Client: The target is Alr0504, a cyanobacterial protein, or possibly one domain of it. Its site is a surface of helices and adjoining loops, faced by a 79-residue minibinder.

Target sequence: MIFMNNFIDKKFIDSNIWLYRFLHDPKVDPQVQQLKRSMAINLTQAVDRSIVVSTQVITETCAVLKRKTGISEQNILELVEEFEEQCEIVNLTTSEIKEACRLRDKYSFSYWDSLVIATALKSQAKVLYSEDMQNGLLIENQLTIINPFVGSGNR

Starting binder: MLLIIIIVYLALKSIIYAKQKPVERKKEEVYKSGELSDDLDPSFQRQLFNLQLEETKLFREFVRLAKEAIRKMEEERRQ

Predicted complex (target, then binder):
Amino acid sequence: MIFMNNFIDKKFIDSNIWLYRFLHDPKVDPQVQQLKRSMAINLTQAVDRSIVVSTQVITETCAVLKRKTGISEQNILELVEEFEEQCEIVNLTTSEIKEACRLRDKYSFSYWDSLVIATALKSQAKVLYSEDMQNGLLIENQLTIINPFVGSGNR
Amino acid sequence: MLLIIIIVYLALKSIIYAKQKPVERKKEEVYKSGELSDDLDPSFQRQLFNLQLEETKLFREFVRLAKEAIRKMEEERRQ
Repeated sequence: MIFMNNFIDKKFIDSNIWLYRFLHDPKVDPQVQQLKRSMAINLTQAVDRSIVVSTQVITETCAVLKRKTGISEQNILELVEEFEEQCEIVNLTTSEIKEACRLRDKYSFSYWDSLVIATALKSQAKVLYSEDMQNGLLIENQLTIINPFVGSGNR
Repeated sequence: MLLIIIIVYLALKSIIYAKQKPVERKKEEVYKSGELSDDLDPSFQRQLFNLQLEETKLFREFVRLAKEAIRKMEEERRQ
């Protein structure tokens, strides 16, 4: 039972998915936003550390939330503690920065996306959920990028 | 015991969702009025954040309690 986590589908969740859960974008059609928030909530409910984030994802999420909502530093600390309690956290180290260099040479990723992908690969996640990357792209025969808001399963 | 934990979790989650609906409905009214604002009233953004943070903590506590209940059931089966 404990070992099934290592075989069952760790999913790396990019910052834009977390933001659909915690932030309201006034420029998006409310019905579309409500649907996307519901899907983001479902994707971000962790069991047995099945969700992976990097320190970059945490930092980006917190920075946007602070800027857009004006939440207190205590609120940010509480959110970081929830990431620590529920998720597997991958540090963004110089090792991942070097791996991202190779990824950018091999693929046409933006600088920041390549860092997310490098940490996702390090975590041995099989899936990276992100709205801002090409849906369905398979990286290094290991990591599939999925946009949860498009495709046949997400009308 | 596990069943009770599940029922309490679902009830508390329903309360959070009931509080979240009015916040989202108010945004829908502003959107339909044609007033574009990069800025919702900050109180609505904070309410949404706080409700979702509360749900995250609730889910974590539910998982902790459910795991403990399962562990005790397995421990009793071994004795």

Consultant: The structures and outcomes here may be plausible, but all are computed and none is measured. Each step swaps binder residues and is compared with the template, the best design so far.

Client: What about glutamine 52 to tyrosine with threonine 56 to glutamate?

Consultant: Both sit on helix 2 and hydrogen-bond to target Arg21. Gln52 also touches target Phe22 and Ile41, while Thr56 meets target Glu82 and Gln86. The pair ranks far lower, with no reliable placement of the binder. A bulky ring or repulsion from Glu82 could be responsible.

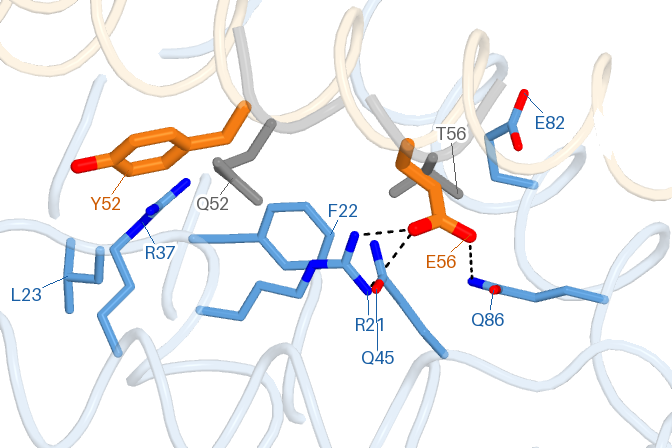
Glutamine 52 to tyrosine and threonine 56 to glutamate near target Arg21, Phe22 and Glu82, with old side chains gray, new ones orange and target residues blue. Here and below, any dashes link polar atoms that lie close in one sampled model; a bond that most other predictions lack is treated as absent in the text.

Client: And leucine 48 to phenylalanine?

Consultant: Leu48, on helix 2, lies against target Phe22, Leu23, His24 and Arg37. This variant is a poorer predicted binder. The ring keeps those neighbors, but binder Gln52 loses its hydrogen bond to target Arg21, suggesting that extra bulk disturbs the fit nearby.

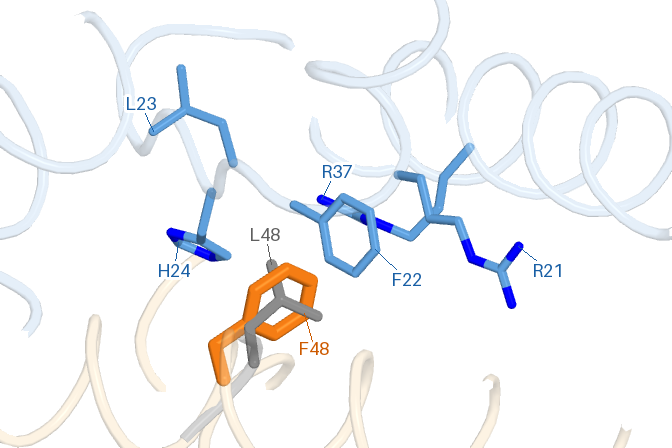
Leucine 48 to phenylalanine, with target Phe22, Leu23, His24 and Arg37.

Client: Glutamate 28 to tryptophan with arginine 46 to isoleucine?

Consultant: Glu28, on helix 1, rests on target Pro30; Arg46, on helix 2, grazes target Thr69, Gly70 and Ile71. The ranking hardly moves, so the start remains the template. Trp28 adds target Gln31 and Ile46 only brushes Ile71, for no evident net benefit.

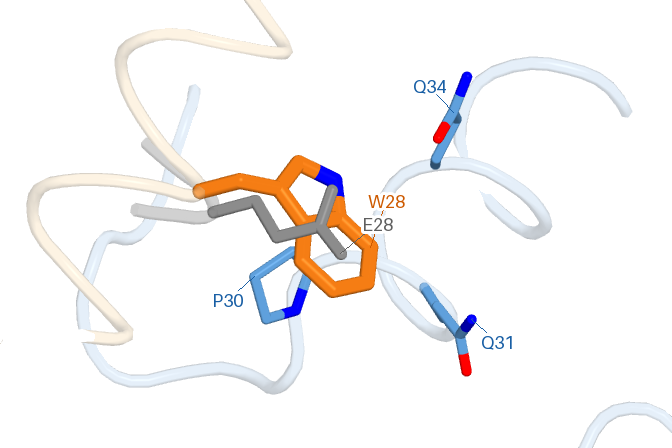
Glutamate 28 to tryptophan, with target Pro30 and Gln31.

Client: How about glutamine 52 to arginine with threonine 56 to methionine?

Consultant: These again replace the two residues hydrogen-bonded to target Arg21. The variant ranks far higher and becomes the template. Arg52 hydrogen-bonds to the backbone of target Phe22 and Leu23, despite the like charge of target Arg37 nearby, which gains a salt bridge to binder Glu55. Met56 nestles against target Trp18, Arg21, Glu82 and Gln86. Arginine's reach and methionine's flexible, nonpolar chain plausibly suit these spots, though neither swap can be credited alone.

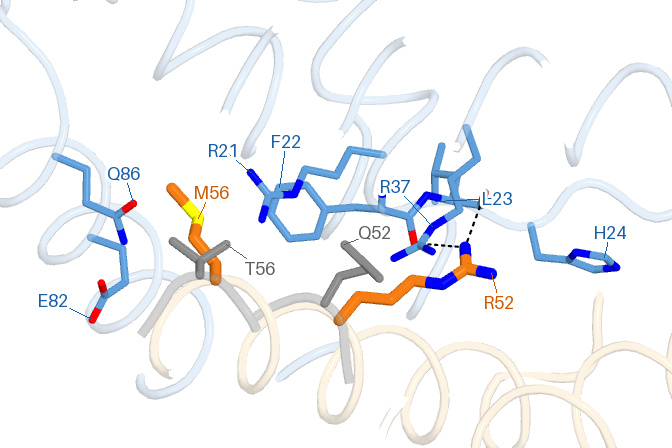
Glutamine 52 to arginine and threonine 56 to methionine, with target Arg21, Phe22, Leu23 and Gln86.

Client: Methionine 56 to glutamine with phenylalanine 59 to tyrosine?

Consultant: Met56 has the contacts just described, and Phe59, a turn along, touches target Gln45 and Ala46. The calculation strongly disfavors this step. Gln56 hydrogen-bonds to target Arg21 but loses Trp18 and Gln86, while Tyr59 loses Ala46. Added polarity probably costs useful packing at one or both positions.

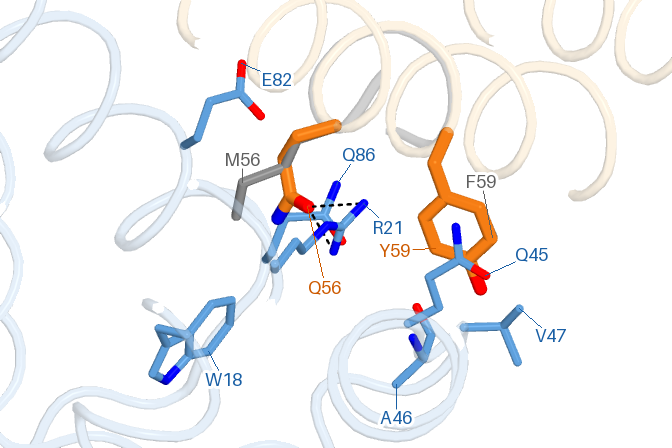
Methionine 56 to glutamine and phenylalanine 59 to tyrosine, with target Trp18, Arg21 and Gln45.

Client: Asparagine 50 to histidine with leucine 53 to methionine?

Consultant: On helix 2, Asn50 hydrogen-bonds to target Asn75 and Leu53 touches target Leu79. The pair is predicted to be tolerated, without gain, and is not kept. His50 loses the bond while Met53 adds target Phe22, Glu78 and Glu82. The effects may cancel, or both may be small.

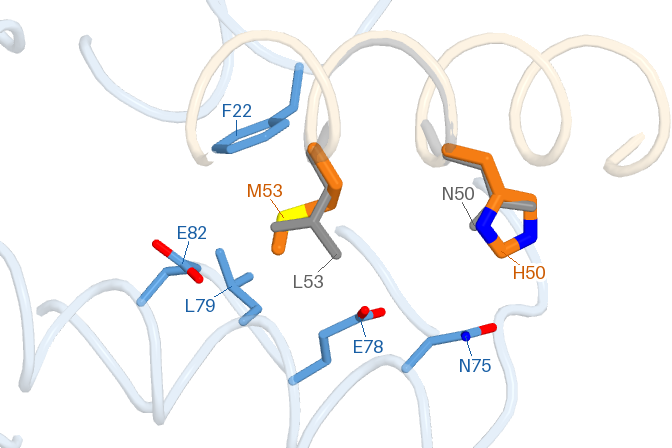
Asparagine 50 to histidine and leucine 53 to methionine, with target Asn75 and Leu79.

Client: What does lysine 27 to methionine do?

Consultant: Binder Lys27, on helix 1, leans on target His24. The variant outperforms the template in silico and replaces it. Met27 touches the same histidine, so the contacts do not explain the gain.

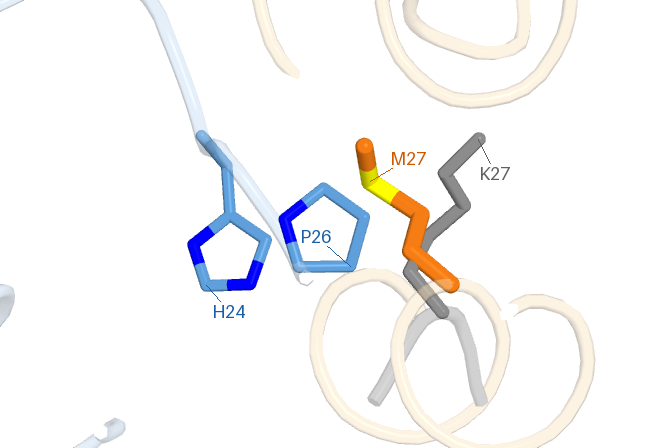
Lysine 27 to methionine, with target His24 and Pro26.

Client: Methionine 27 to tyrosine with glutamate 28 to phenylalanine?

Consultant: Met27 touches target His24; Glu28 now hydrogen-bonds to it and meets target Pro26 and Pro30. The pair ranks about level, and the template stands. Tyr27 adds Pro26 while Phe28 keeps only Pro30, so new packing may simply offset what is lost.

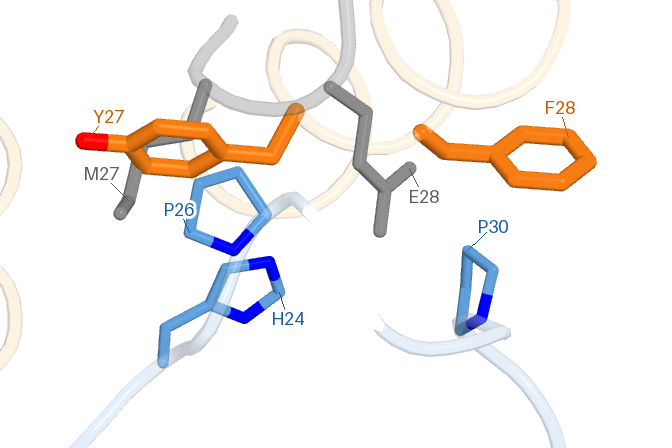
Methionine 27 to tyrosine and glutamate 28 to phenylalanine, with target His24, Pro26 and Pro30.

Client: And asparagine 50 to serine?

Consultant: Asn50 still hydrogen-bonds to target Asn75. The calculation is indifferent, so asparagine stays. Ser50 has no stable target contact, which suggests that the bond contributes little.

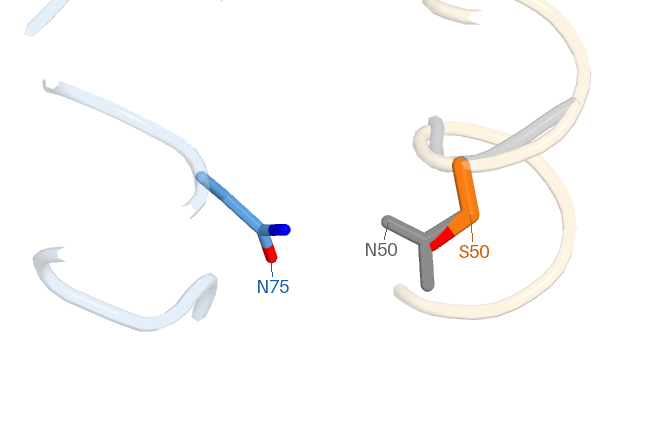
Asparagine 50 to serine, with target Asn75.

Client: Glutamate 28 to aspartate?

Consultant: Glu28 contacts target His24, Pro26 and Pro30. Shortening it leaves the ranking about the same and the template unchanged. Asp28 keeps the His24 hydrogen bond and loses both proline contacts, which therefore seem dispensable for this residue.

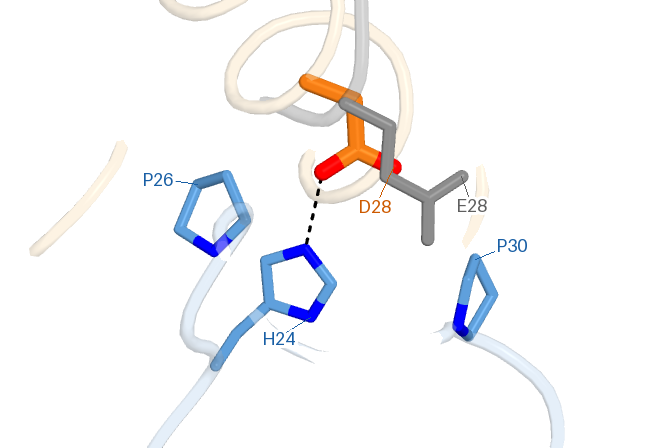
Glutamate 28 to aspartate, with target His24, Pro26 and Pro30.

Client: How does proline 42 to glutamine fare?

Consultant: Pro42, early in helix 2, only skims target Thr69. The swap is predicted to be advantageous and joins the template. Gln42 hydrogen-bonds to the backbone of target Arg67 and lies against Thr69 and Gly70. A longer polar side chain probably reaches a helix end that proline cannot.

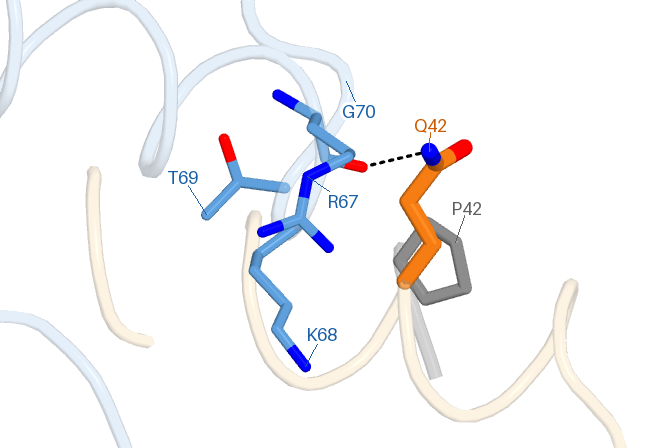
Proline 42 to glutamine, with target Arg67, Thr69 and Gly70.

Client: Lysine 21 to arginine?

Consultant: Lys21, on helix 1, hydrogen-bonds to target Gln34. The variant is a comparable predicted binder and is not adopted. The arginine finds no lasting partner on the target, so that bond appears minor.

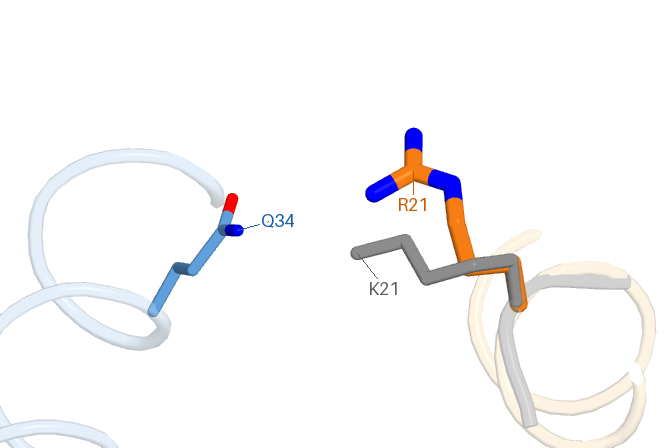
Lysine 21 to arginine, with target Gln34.

Client: What about glutamine 45 to tyrosine?

Consultant: Binder Gln45, on helix 2, hydrogen-bonds to the backbone of target His24 and touches target Thr69. This step underperforms in silico. Tyr45 keeps Thr69 but loses the bond, and binder Arg46 loses its hold on Thr69. The rigid ring probably cannot reproduce glutamine's fit between these two loops.

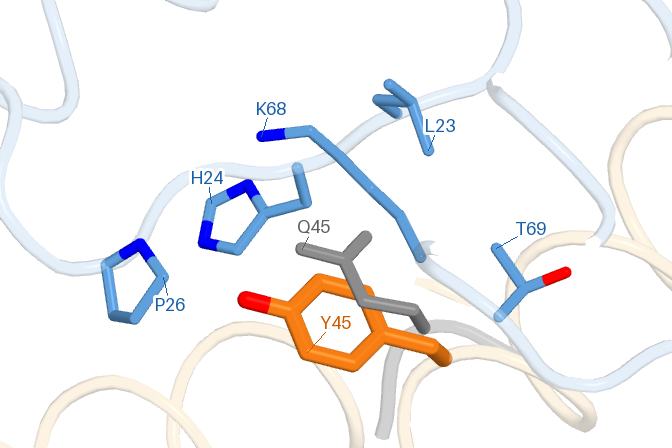
Glutamine 45 to tyrosine, with target His24 and Thr69.

Client: Arginine 60 to alanine?

Consultant: Arg60, on helix 2, forms a salt bridge with target Glu82 and touches Glu85 and Gln86. Trimming it is predicted to be tolerated, though the template stays. Ala60 retains only Gln86, and binder Met56 gains target Phe22. The salt bridge seems unnecessary.

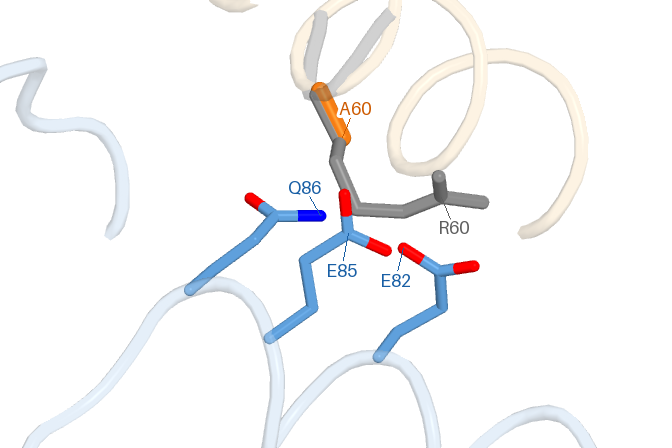
Arginine 60 to alanine, with target Glu82, Glu85 and Gln86.

Client: And lysine 67 to valine?

Consultant: Lys67, farther along helix 2, hydrogen-bonds to the backbone of target Val47. The two designs rank about equally, and lysine remains. Val67 makes no persistent target contact, suggesting that this edge position matters little.

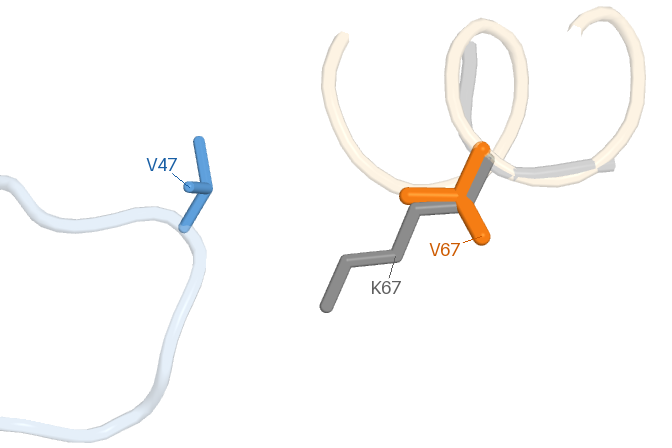
Lysine 67 to valine, with target Val47.

Client: Glutamate 24 to proline with arginine 52 to leucine?

Consultant: Glu24, on helix 1, touches target His24, while Arg52 bonds to the backbone of target Phe22 and Leu23. The pair is predicted to be severely damaging. Pro24 has no stable target contact, and Leu52 touches Phe22 without either hydrogen bond. Binder Tyr17 and Glu28 also lose hydrogen bonds to the target. The missing arginine, a proline distorting helix 1, or both could account for the fall.

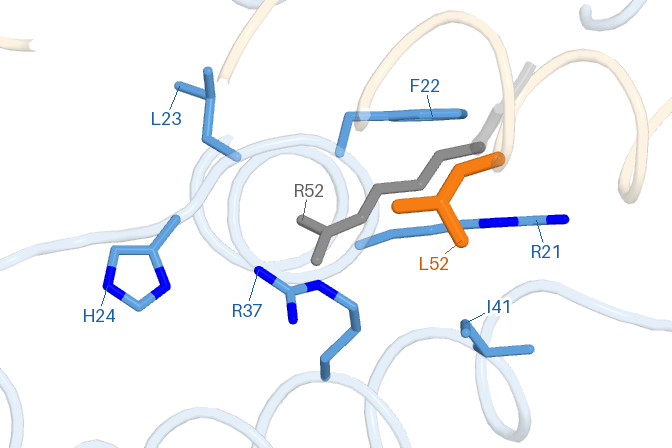
Arginine 52 to leucine, with target Phe22, Leu23 and Arg37.

Client: Which design ranks highest overall?

Consultant: The one carrying lysine 27 to methionine, proline 42 to glutamine, glutamine 52 to arginine and threonine 56 to methionine. It ranks far above the start, with a confidently predicted interface.

Its sequence: MLLIIIIVYLALKSIIYAKQKPVERKMEEVYKSGELSDDLDQSFQRQLFNLRLEEMKLFREFVRLAKEAIRKMEEERRQ

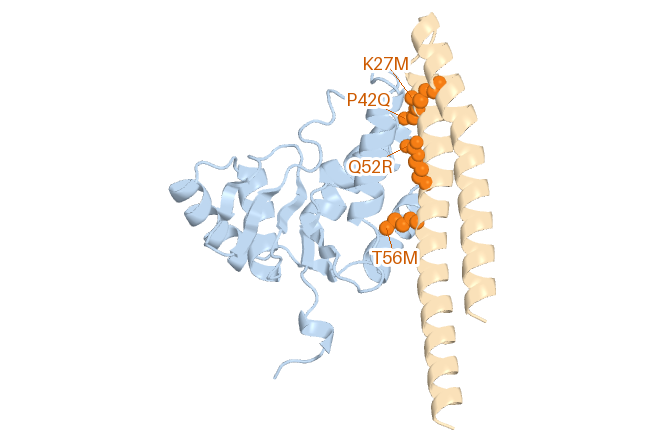
The final complex, with the target pale blue, the binder pale orange and side chains that differ from the start as orange spheres.

Client: So what does this target want from a binder?

Consultant: The predictions favor an interface carried mainly by helix 2, combining hydrogen bonds to the target's backbone with nonpolar packing. For the bonds, they favor long polar side chains: Gln42 toward target Arg67, Gln45 toward target His24, and Arg52 toward target Phe22 and Leu23. For packing, they favor Met56 against target Trp18, although its benefit is seen only together with Arg52. Binder Phe49 also sits among hydrophobic target residues, but no swap tests it. On helix 1, methionine is preferred to lysine at position 27.

Binder positions 21, 28, 50, 60 and 67 accept the swaps tried, so not every modelled hydrogen bond or salt bridge needs preserving. The predictions argue against phenylalanine at 48 and tyrosine at 45, and strongly against three binder pairs: Tyr52 with Glu56, Gln56 with Tyr59, and Pro24 with Leu52.